# Designed helical binders against DNA polymerase III subunit chi

The target is DNA polymerase III subunit chi from Burkholderiales.

Target sequence: MTLHVSFYSDAADPLHFACRLIRRALASGKPVGVCVDAAQATRLDELLWSFDAAEFIPHRRWDGATAPAPGEVLLVDDAARLPHRGLLLNLRDDMPSDALAFERVLEVIGQAPERVQAGRARYRVYQQSGAKLDHFSAAG

Starting binder sequence: SEEAAREQAEWLIRRIDSLEELVRKLEPEIEGMTEEERRALRRIKEELRELLRLIKSGIPEGEEYEEVYERLREVKKELARLYKRAKRR

Co-folded model of the target and the binder:
């Protein structure tokens, strides 16, 4: 099985874009995890409650203890901790642990130069690993 | 710990505040609502007030925290449904 990686670059507001992408990812019916550091996780958690008044996004900061409800988005700081290998949305600069075992990885890249540089490094790792790569604009 | 419980309570209050803001933004649309939708909005407002009262009367922990959290998720779910209906008008 070949990993599929989608890069969404040039995001002015990466967390808000991530919320919209999470909503779309959930519509696929596949399990969804988000790799995000603790500070960003707090902000993402709050934003998922309010980013779209007409949307309800079931989610949880995942601690590994309780079995998640079906369809619940899991926020983790280390992708290896996820109880599934479905869809992974990556918001961290580091290469996600166990990334090649996922069915699909979604990469959201902000506009700050250091974020762009880290994203390029991950792109090269995915490319050298033989992943199928797509690139989209997250501008707007 | 007592610090962790207070942080969780503050987080829940911020969720309540955020949901109350969404309620306030929806209220100008009340003229176009059905009676069922108006009742649902009243229930949402009452639930948010009750949850805030509960948190202020005693910091929820463990199972009580999970109950409050789940009730807030149901409020958000109902509020989202009302927003979808308003957008279709």
């Amino acid at each position: 099985m070949t990993l599929h990686v989608s890069f969404y670059s040039d995001a002015a507001d990466p967390l808000h874009f991530a919320c919209r992408l999470i909503r779309r990812a959930l519509a696929s019916g596949k399990p969804v995890g988000v790799c995000v550091d603790a500070a960003q996780a707090t902000r993402l958690d709050e934003l998922l409650w309010s980013f779209d008044a007409a949307e309800f996004i079931p989610h949880r900061r995942w601690d590994g203890a309780t079995a998640p409800a079906p369809g619940e988005v899991l926020l983790v700081d280390d992708a290896a901790r996820l109880p599934h290998r479905g869809l992974l949305l990556n918001l961290r600069d580091d290469m996600p642990s166990d990334a090649l075992a996922f069915e699909r990885v979604l990469e959201v890249i902000g506009q700050a130069p250091e974020r762009v540089q880290a994203g390029r490094a991950r792109y090269r790792v995915y490319q050298q690993s033989g992943a199928k790569l797509d690139h989209f604009s997250a501008a707007g | 710990s007592e610090e962790a419980a207070r942080e969780q309570a503050e987080w829940l209050i911020r969720r309540i505040d955020s949901l109350e803001e969404l309620v306030r933004k929806l209220e100008p649309e009340i003229e176009g609502m059905t009676e069922e939708e108006r009742r649902a909005l009243r229930r949402i407002k009452e639930e948010l007030r009750e949850l805030l009262r509960l948190i202020k009367s005693g910091i929820p922990e463990g199972e009580e925290y999970e109950e409050v959290y789940e009730r807030l998720r149901e409020v958000k779910k109902e509020l989202a449904r009302l927003y979808k209906r308003a957008k279709r008008r």

The structures described here were computed, and so was every judgement of whether an edit improved, harmed or preserved binding; nothing was measured.

## Helix 1 at Asp45 to Trp49, and its partners on helix 3

The first design combined Trp11 to Tyr and Arg15 to Trp on helix 1 with Lys84 to Tyr on helix 3. It was predicted to bind far more weakly than the starting design, which was kept. Binder Trp11 had packed on target Asp45 and Trp49, Arg15 had packed on Trp49 and paired with Glu46, and Lys84 had lain against Ala54. The edited complex could not be placed reliably, so its new contacts cannot be read. Losing the positive charge of Arg15 beside Glu46 probably contributed.

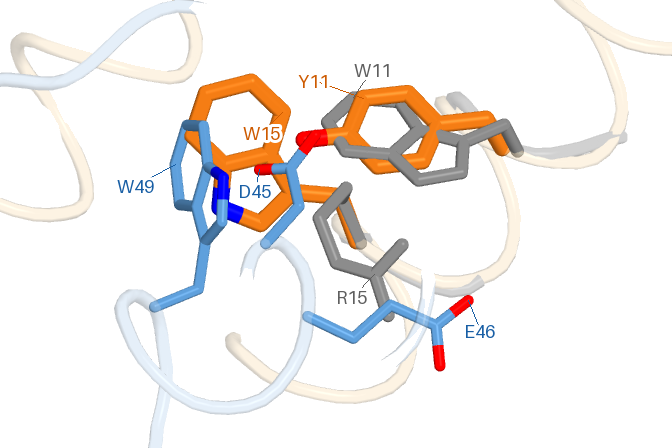
Trp11 to Tyr and Arg15 to Trp near target Asp45, Glu46 and Trp49, with the old side chains in gray, the new ones in orange, the target in blue, and the variant laid onto the earlier design's pose. In every panel, a dashed line is a polar contact in that particular model; some don't hold up in repeat predictions, and the text doesn't count them.

The second design, again built on the starting sequence, carried Arg15 to Lys on helix 1 and Arg73 to Val and Ala80 to Tyr on helix 3. It was a much poorer predicted binder, and none of its edits was kept. Arg73 had packed on target Trp49 and Phe56 and formed a salt bridge with Glu72, while Ala80 had fitted against Ala54 and Glu55. No dependable arrangement emerged for the variant. Valine cannot replace the charge that Arg73 offered Glu72, a likely part of the loss.

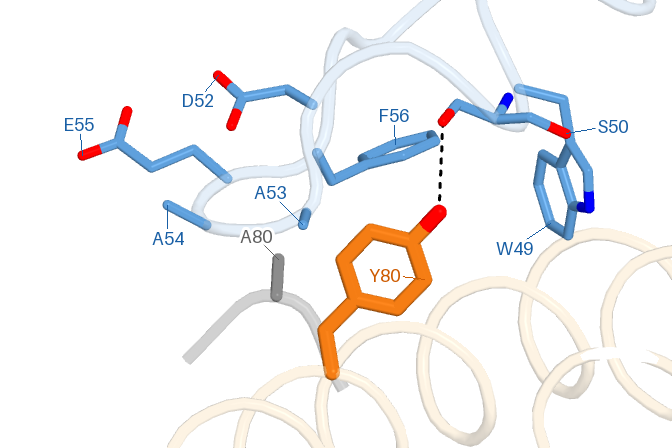
Ala80 to Tyr near target Trp49, Ser50, Asp52, Ala53, Ala54, Glu55 and Phe56.

Next came Arg15 to Gly on helix 1, with Glu66 to Lys and Lys76 to Glu on helix 3. These edits were predicted to weaken binding greatly, leaving the starting design as the best so far. Glu66 had paired with target Arg60. Lys76 had packed on Trp49 and Phe56 while its side chain hydrogen-bonded to the backbone of Asp52 and Glu55. The model gave no trustworthy placement afterwards. Two charge reversals, one beside Arg60 and one near acidic residues, plausibly worked against the complex.

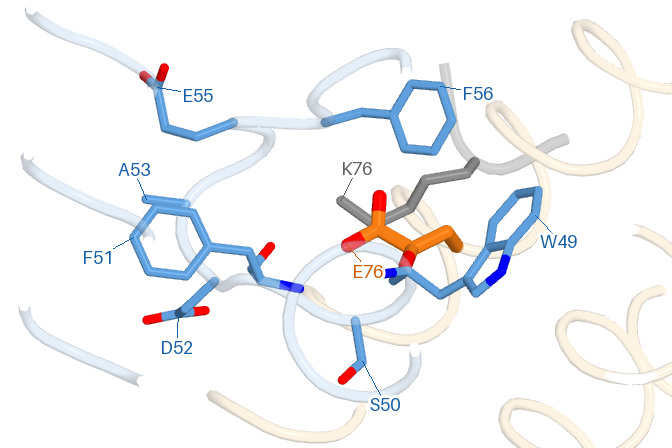
Lys76 to Glu near target Trp49, Ser50, Phe51, Asp52, Ala53, Glu55 and Phe56.

## Helix 3 along Trp49, Phe56 and the Ala54 loop

Another design changed three helix 3 residues: Leu72 to Asn, Lys77 to His and Ala80 to Asp. Its predicted binding was far weaker, and the starting design stayed in place. Leu72 had packed on target Trp49, Lys77 on Phe56, and Ala80 on Ala54 and Glu55. With the variant's position uncertain, no replacement contacts can be assigned. Asp80 would bring a negative charge towards Glu55, which may have been unfavorable, but the three edits cannot be separated.

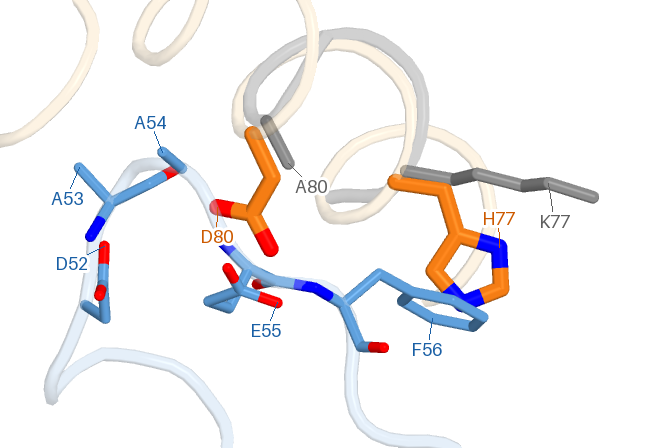
Ala80 to Asp and Lys77 to His near target Asp52, Ala53, Ala54, Glu55 and Phe56, with the variant laid onto the earlier design's pose.

The following design paired Leu72 to Val and Lys76 to Phe with Lys84 to Arg, all on helix 3. It too was a far poorer predicted binder than the starting design, which remained the reference. Leu72 and Lys76 had both covered target Trp49, and Lys76 had also bonded to the loop backbone at Asp52 and Glu55. The edited complex had no reliable pose. Phenylalanine has no polar group on its side chain to replace those hydrogen bonds, which probably mattered.

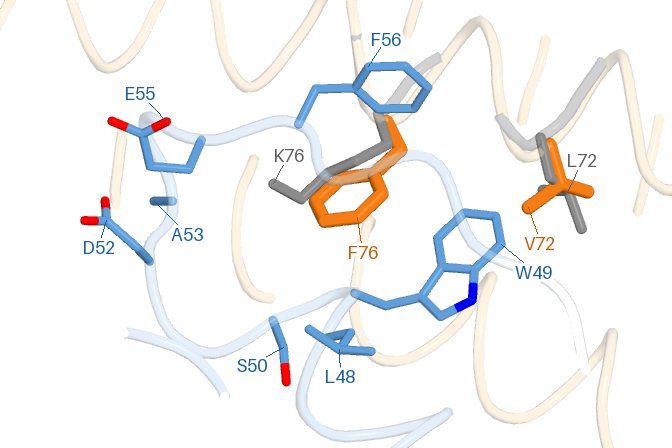
Lys76 to Phe and Leu72 to Val near target Leu48, Trp49, Ser50, Asp52, Ala53, Glu55 and Phe56, with the variant laid onto the earlier design's pose.

## Positions 11, 76, 83 and 84

Trp11 to Leu on helix 1 was then joined by Tyr83 to Leu and Lys87 to Arg on helix 3. This design was predicted to bind less well, so the starting design was retained. Here the contacts could be read. Leu11 made only a marginal contact with target Asp45 and lost Trp49; Leu83 still packed on Ala53 and Ala54; Arg87 gained a salt bridge with Asp52. Arg15 switched its salt bridge from Glu46 to Asp45. Yet binder Tyr69 and Leu72 both came away from Trp49, and that reduced cover over a large aromatic residue may have outweighed the gains.

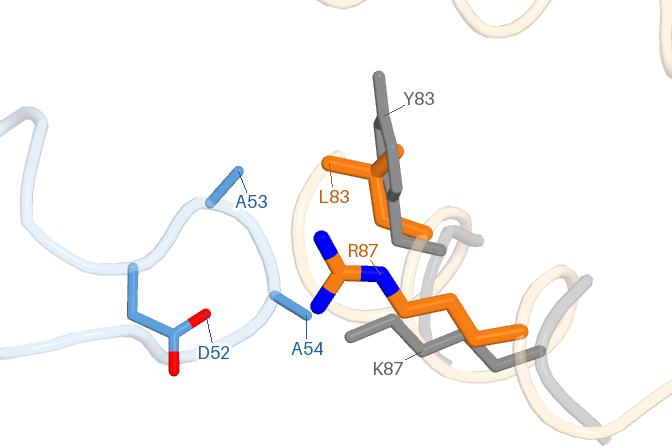
Tyr83 to Leu and Lys87 to Arg near target Asp52, Ala53 and Ala54, with the old binder laid onto the new pose.

A further design held Trp11 to Phe and Ile30 to Ala on helix 1 and Lys76 to Gln on helix 3. Predicted binding fell sharply, and the best design so far was still the starting one. Ile30 had no steady target contact, whereas Trp11 touched target Asp45 and Trp49, and Lys76 spanned Trp49, Phe56 and the loop backbone. The variant could not be positioned with confidence. Glutamine is shorter than lysine and uncharged, so it may have served this acidic loop less well.

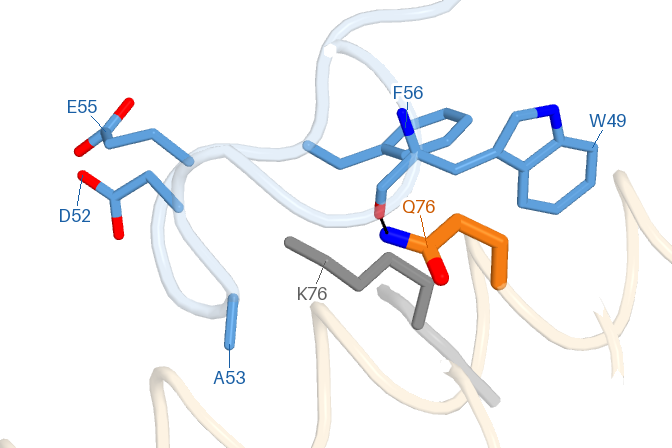
Lys76 to Gln near target Trp49, Asp52, Ala53, Glu55 and Phe56.

Arg14 to Gln on helix 1 was next combined with Glu66 to Leu and Lys84 to Arg on helix 3. The result was a much poorer predicted binder, and nothing was carried forward. Arg14 had formed a salt bridge with target Glu46, Glu66 one with Arg60, and Lys84 had packed on Ala54. The resulting pose was unreliable. Two edits removed charges that had faced opposite charges on the target, the likeliest explanation the earlier contacts offer.

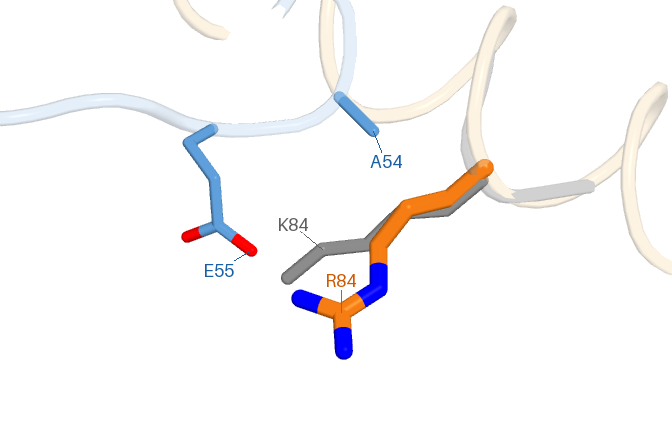
Lys84 to Arg near target Ala54 and Glu55, with the variant laid onto the earlier design's pose.

Another design introduced Trp11 to Gln and Glu21 to Arg on helix 1, and Lys76 to Arg on helix 3. It was a better predicted binder than the starting design and became the best design so far, with all three edits carried forward. Gln11 hydrogen-bonded to target Asp45 in place of tryptophan's packing. The Arg76 side chain bonded to the backbone of Trp49, Asp52 and Ala53, still packing on Trp49 and Phe56. Arg15 now paired with Asp45 and bonded to Trp49 through its own backbone, while Lys84 paired with Glu55. Tyr69 lost its contact with Trp49, and Arg21 touched nothing steadily. Arginine's larger polar, charged group probably helped at position 76, though the edits were not tested apart.

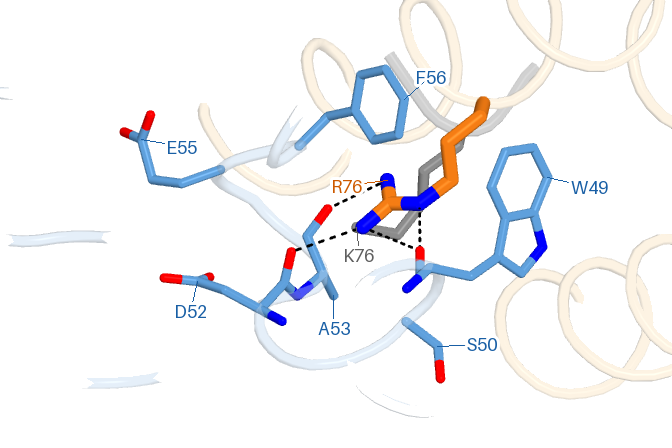
Lys76 to Arg near target Trp49, Ser50, Asp52, Ala53, Glu55 and Phe56.

## Tyr69 at His59 and Arg60, and the neighboring helix 1 contacts

Built on that sequence, the next design carried Gln11 to Trp on helix 1 and Tyr69 to Ser and Ala80 to Asp on helix 3. It was predicted to bind far more weakly, and the best design so far was unchanged. Gln11 had bonded to target Asp45, the Tyr69 side chain had bonded to the backbone of His59 and packed on Arg60, and Ala80 had rested on Ala54. No pose could be trusted after the edits. Serine is much smaller than tyrosine and has no ring to cover Arg60, one probable cause among three edits.

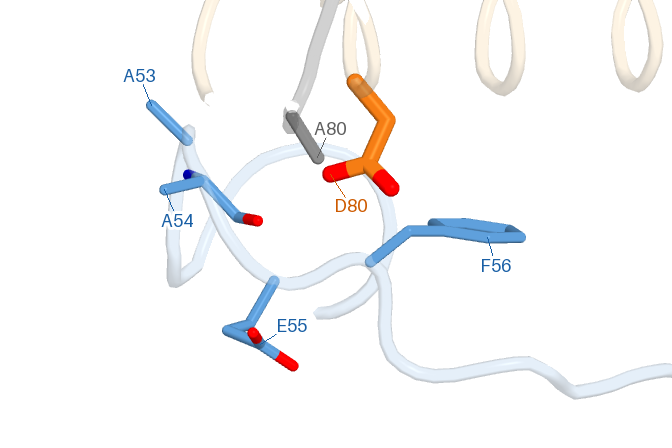
Ala80 to Asp near target Ala53, Ala54, Glu55 and Phe56.

Arg14 to Val and Arg15 to Glu on helix 1 were then tried with Tyr69 to Trp on helix 3. Predicted binding was again far poorer, and the edits were dropped. Arg14 had paired with target Glu46; Arg15 had paired with Asp45, packed on Trp49 and hydrogen-bonded to His59. The new complex was not confidently placed. Glu15 would set a negative charge against an acidic patch, probably a serious mismatch.

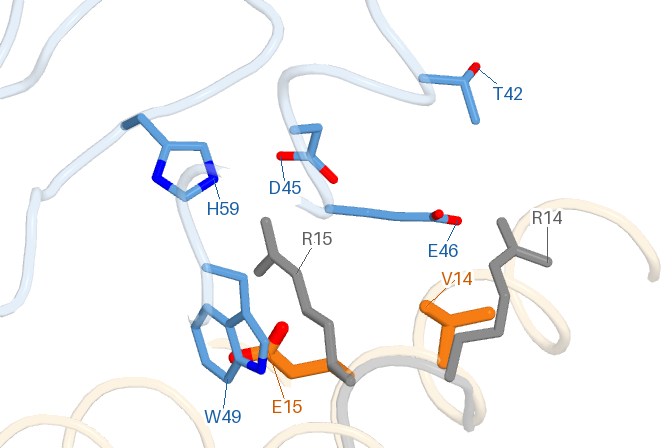
Arg15 to Glu and Arg14 to Val near target Thr42, Asp45, Glu46, Trp49 and His59, with the variant laid onto the earlier design's pose.

The next design had Ser18 to Ala and Leu19 to Ala on helix 1 and Lys84 to Arg on helix 3. It was predicted to strengthen binding, and all three edits joined the best design so far. Ala18 and Ala19 each made only slight contact with target Trp49, although Leu19 had packed there properly. Arg84 gave up lysine's salt bridge with Glu55; its side chain instead hydrogen-bonded to the backbone of Ala54 and packed on that residue. This polar contact may have helped, but the contacts do not show why trimming Leu19 was tolerated.

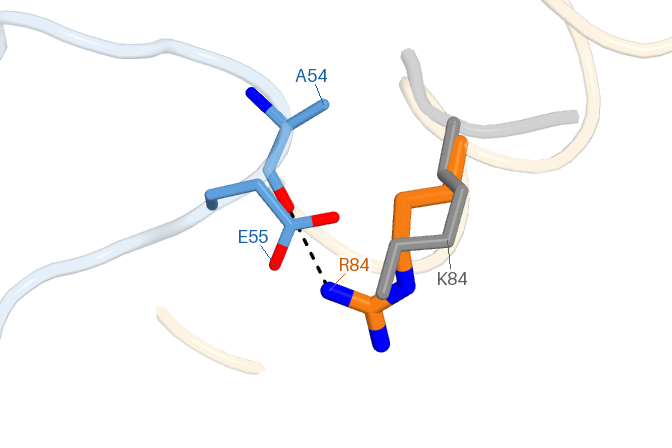
Lys84 to Arg near target Ala54 and Glu55.

## Charged pairs at Asp45, Arg60 and Glu72

Arg15 to Asn on helix 1 accompanied Glu66 to Lys and Arg73 to Gln on helix 3. This was a far poorer predicted binder than the best design so far, which was kept. Its contacts were readable: Asn15 still bonded to target Asp45 and packed on Trp49, but the salt bridge was gone. Lys66 had no steady partner where Glu66 had paired with Arg60 and bonded to Thr66. Gln73 packed on Phe56 without the salt bridge to Glu72. The loss of three charge pairings together plausibly accounts for much of the drop.

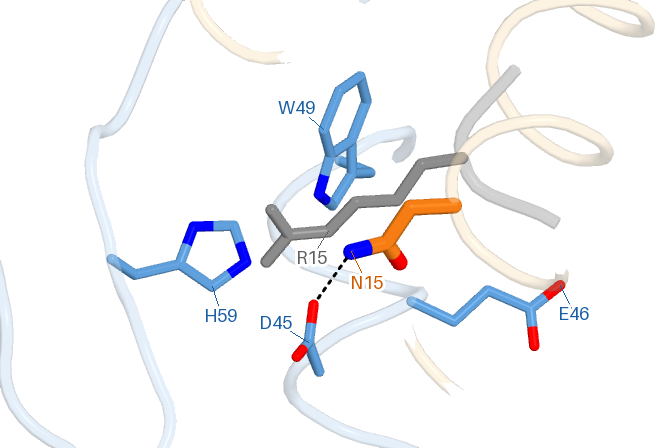
Arg15 to Asn near target Asp45, Glu46, Trp49 and His59.

A design with Leu72 to Tyr, Arg73 to Tyr and Arg84 to Lys, all on helix 3, followed. It was predicted to weaken binding greatly, so the best design so far stood. Leu72 had packed on target Trp49, Arg73 had packed on Phe56 and paired with Glu72, and Arg84 had engaged Ala54. The variant's pose was not dependable. Tyrosine at position 73 lacks the positive charge that had faced Glu72, a probable factor.

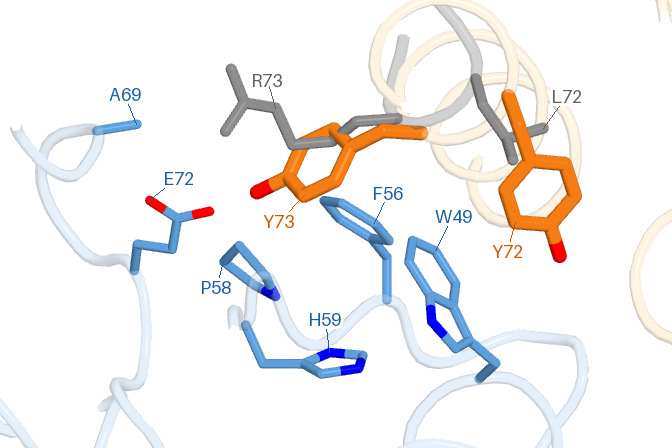
Arg73 to Tyr and Leu72 to Tyr near target Trp49, Phe56, Pro58, His59, Ala69 and Glu72.

Three more helix 3 edits, Tyr69 to Met, Ala80 to Glu and Arg84 to Glu, were tested together. Predicted binding was much weaker, and none was retained. Tyr69 had bonded to the His59 backbone and to target Glu72 while packing on Arg60; Ala80 and Arg84 had both packed on Ala54. The model did not settle on a reliable complex. Two added negative charges near Glu55 were probably unwelcome.

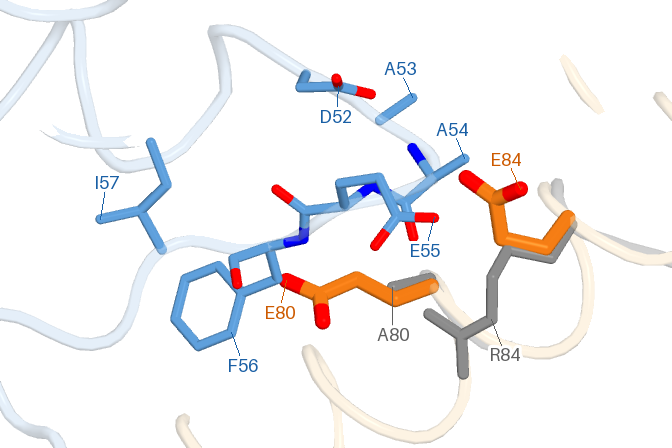
Ala80 to Glu and Arg84 to Glu near target Asp52, Ala53, Ala54, Glu55, Phe56 and Ile57, with the variant laid onto the earlier design's pose.

Ala18 to Arg on helix 1 was combined with Arg73 to Phe and Tyr83 to Met on helix 3. This design was a far poorer predicted binder, leaving the best design so far unchanged. Arg18 packed on target Trp49, Phe73 on Phe56 and Pro58, and Met83 kept to Ala53 and Ala54. What disappeared was the salt bridge from Arg73 to Glu72. That loss may have contributed, but the largely preserved packing does not fully explain so large a fall.

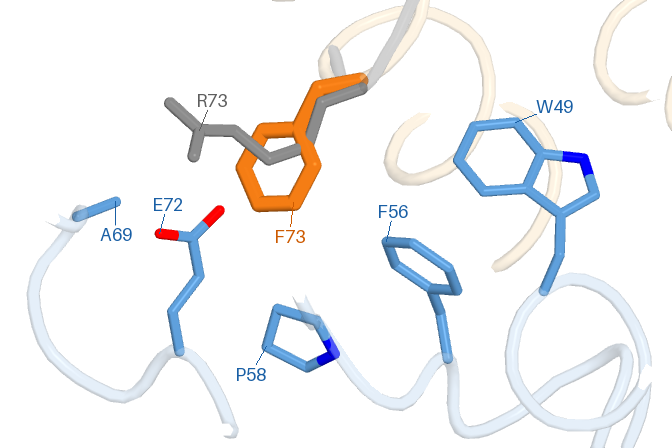
Arg73 to Phe near target Trp49, Phe56, Pro58, Ala69 and Glu72.

## Polar contacts at His59 and the Asp52 loop

Arg15 to Met on helix 1 was tried with Tyr69 to Phe and Tyr83 to Leu on helix 3. It was predicted to bind far less well, and its edits were set aside. Arg15 had paired with target Asp45 and bonded to His59; Tyr69 had bonded to the His59 backbone and Glu72; Tyr83 had packed on Ala53 and Ala54. The altered complex lacked a confident placement. Methionine has no charge and phenylalanine no hydroxyl, so polar contacts were probably lost at both sites.

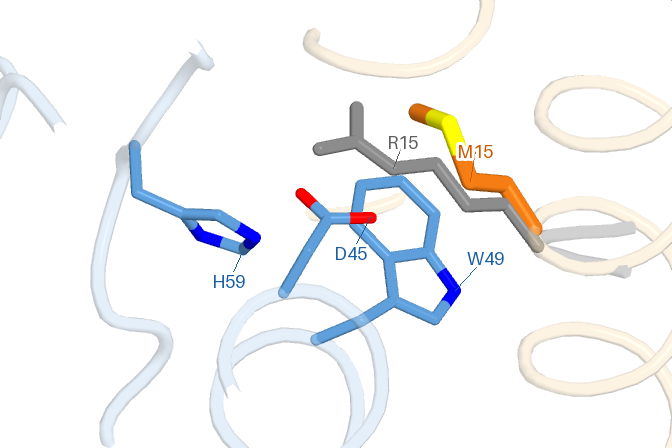
Arg15 to Met near target Asp45, Trp49 and His59, with the variant laid onto the earlier design's pose.

Another design joined Gln11 to Asn on helix 1 to Glu66 to Gln and Arg76 to Ala on helix 3. Its predicted binding was far weaker, so the best design so far held. Gln11 had bonded to target Asp45 and Glu66 had paired with Arg60, while Arg76 had bonded to the backbone of Trp49, Asp52 and Ala53 and packed on Trp49, Ala53 and Phe56. No trustworthy pose remained. Alanine is too small and nonpolar to do Arg76's work, probably a substantial part of the loss.

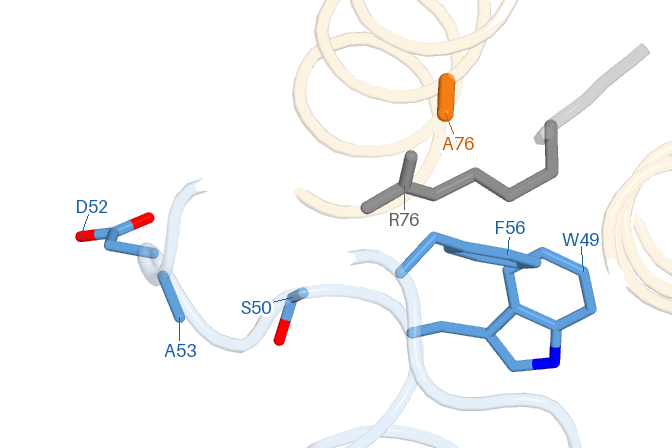
Arg76 to Ala near target Trp49, Ser50, Asp52, Ala53 and Phe56.

Arg15 to Ile on helix 1 was tested alongside Tyr69 to Leu and Arg73 to Leu on helix 3. The outcome was a much poorer predicted binder, and no edit was carried forward. Arg15 had paired with target Asp45, Tyr69 had bonded to Glu72 and the His59 backbone, and Arg73 had paired with Glu72. The variant could not be placed reliably. Three aliphatic side chains cannot supply these polar and charged contacts, which likely hurt.

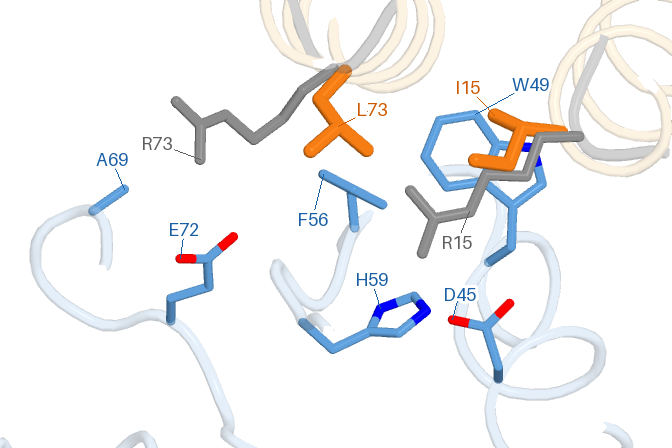
Arg15 to Ile and Arg73 to Leu near target Asp45, Trp49, Phe56, His59, Ala69 and Glu72, with the variant laid onto the earlier design's pose.

## The complete interface

The best design overall carried Trp11 to Gln, Ser18 to Ala, Leu19 to Ala, Glu21 to Arg, Lys76 to Arg and Lys84 to Arg. It was predicted to bind far more strongly than the starting design.

Best binder sequence: SEEAAREQAEQLIRRIDAAERLVRKLEPEIEGMTEEERRALRRIKEELRELLRLIKSGIPEGEEYEEVYERLREVRKELARLYRRAKRR

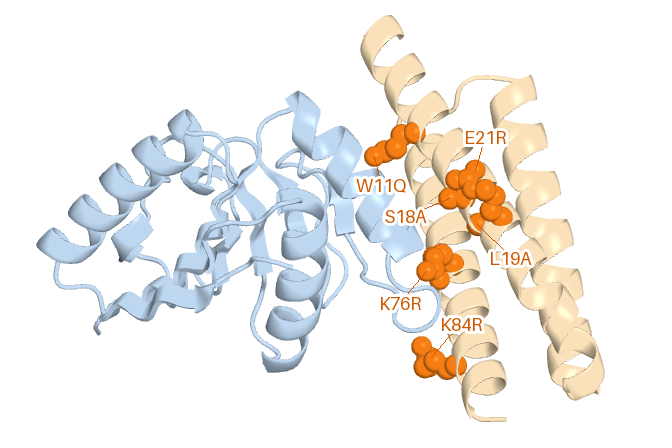
The whole complex, with the target in pale blue, the binder in pale orange, and the side chains that differ from the starting design as orange spheres.

## What this target wants from a binder

The predictions favor a binder that surrounds target Trp49 and Phe56 with packing and matches the charges around them. On helix 1, arginine at positions 14 and 15 suits acidic Asp45 and Glu46; every replacement tried at either position belonged to a design that fared worse. Position 11 is less settled: glutamine appears in the best design, but tryptophan served the starting one.

On helix 3, the predictions favor Glu66 facing Arg60, Tyr69 at His59 and Arg60, Leu72 against Trp49, and Arg73 pairing with Glu72. Position 76 wants a long, positively charged side chain that reaches the loop backbone, with arginine preferred over lysine. Position 80 appears to need something small, since tyrosine, aspartate and glutamate all occurred in failing designs. Position 84 favors a basic residue near Ala54 and Glu55, although arginine there also appeared in designs that failed alongside other edits. The need for Tyr83 remains unclear, because leucine and methionine could keep its packing.

The choices to avoid are negative charge beside Asp45 or Glu55, positive charge in place of Glu66, and uncharged substitutes for the paired arginines. Since edits were always made in groups, these remain predicted preferences for each position, not isolated effects.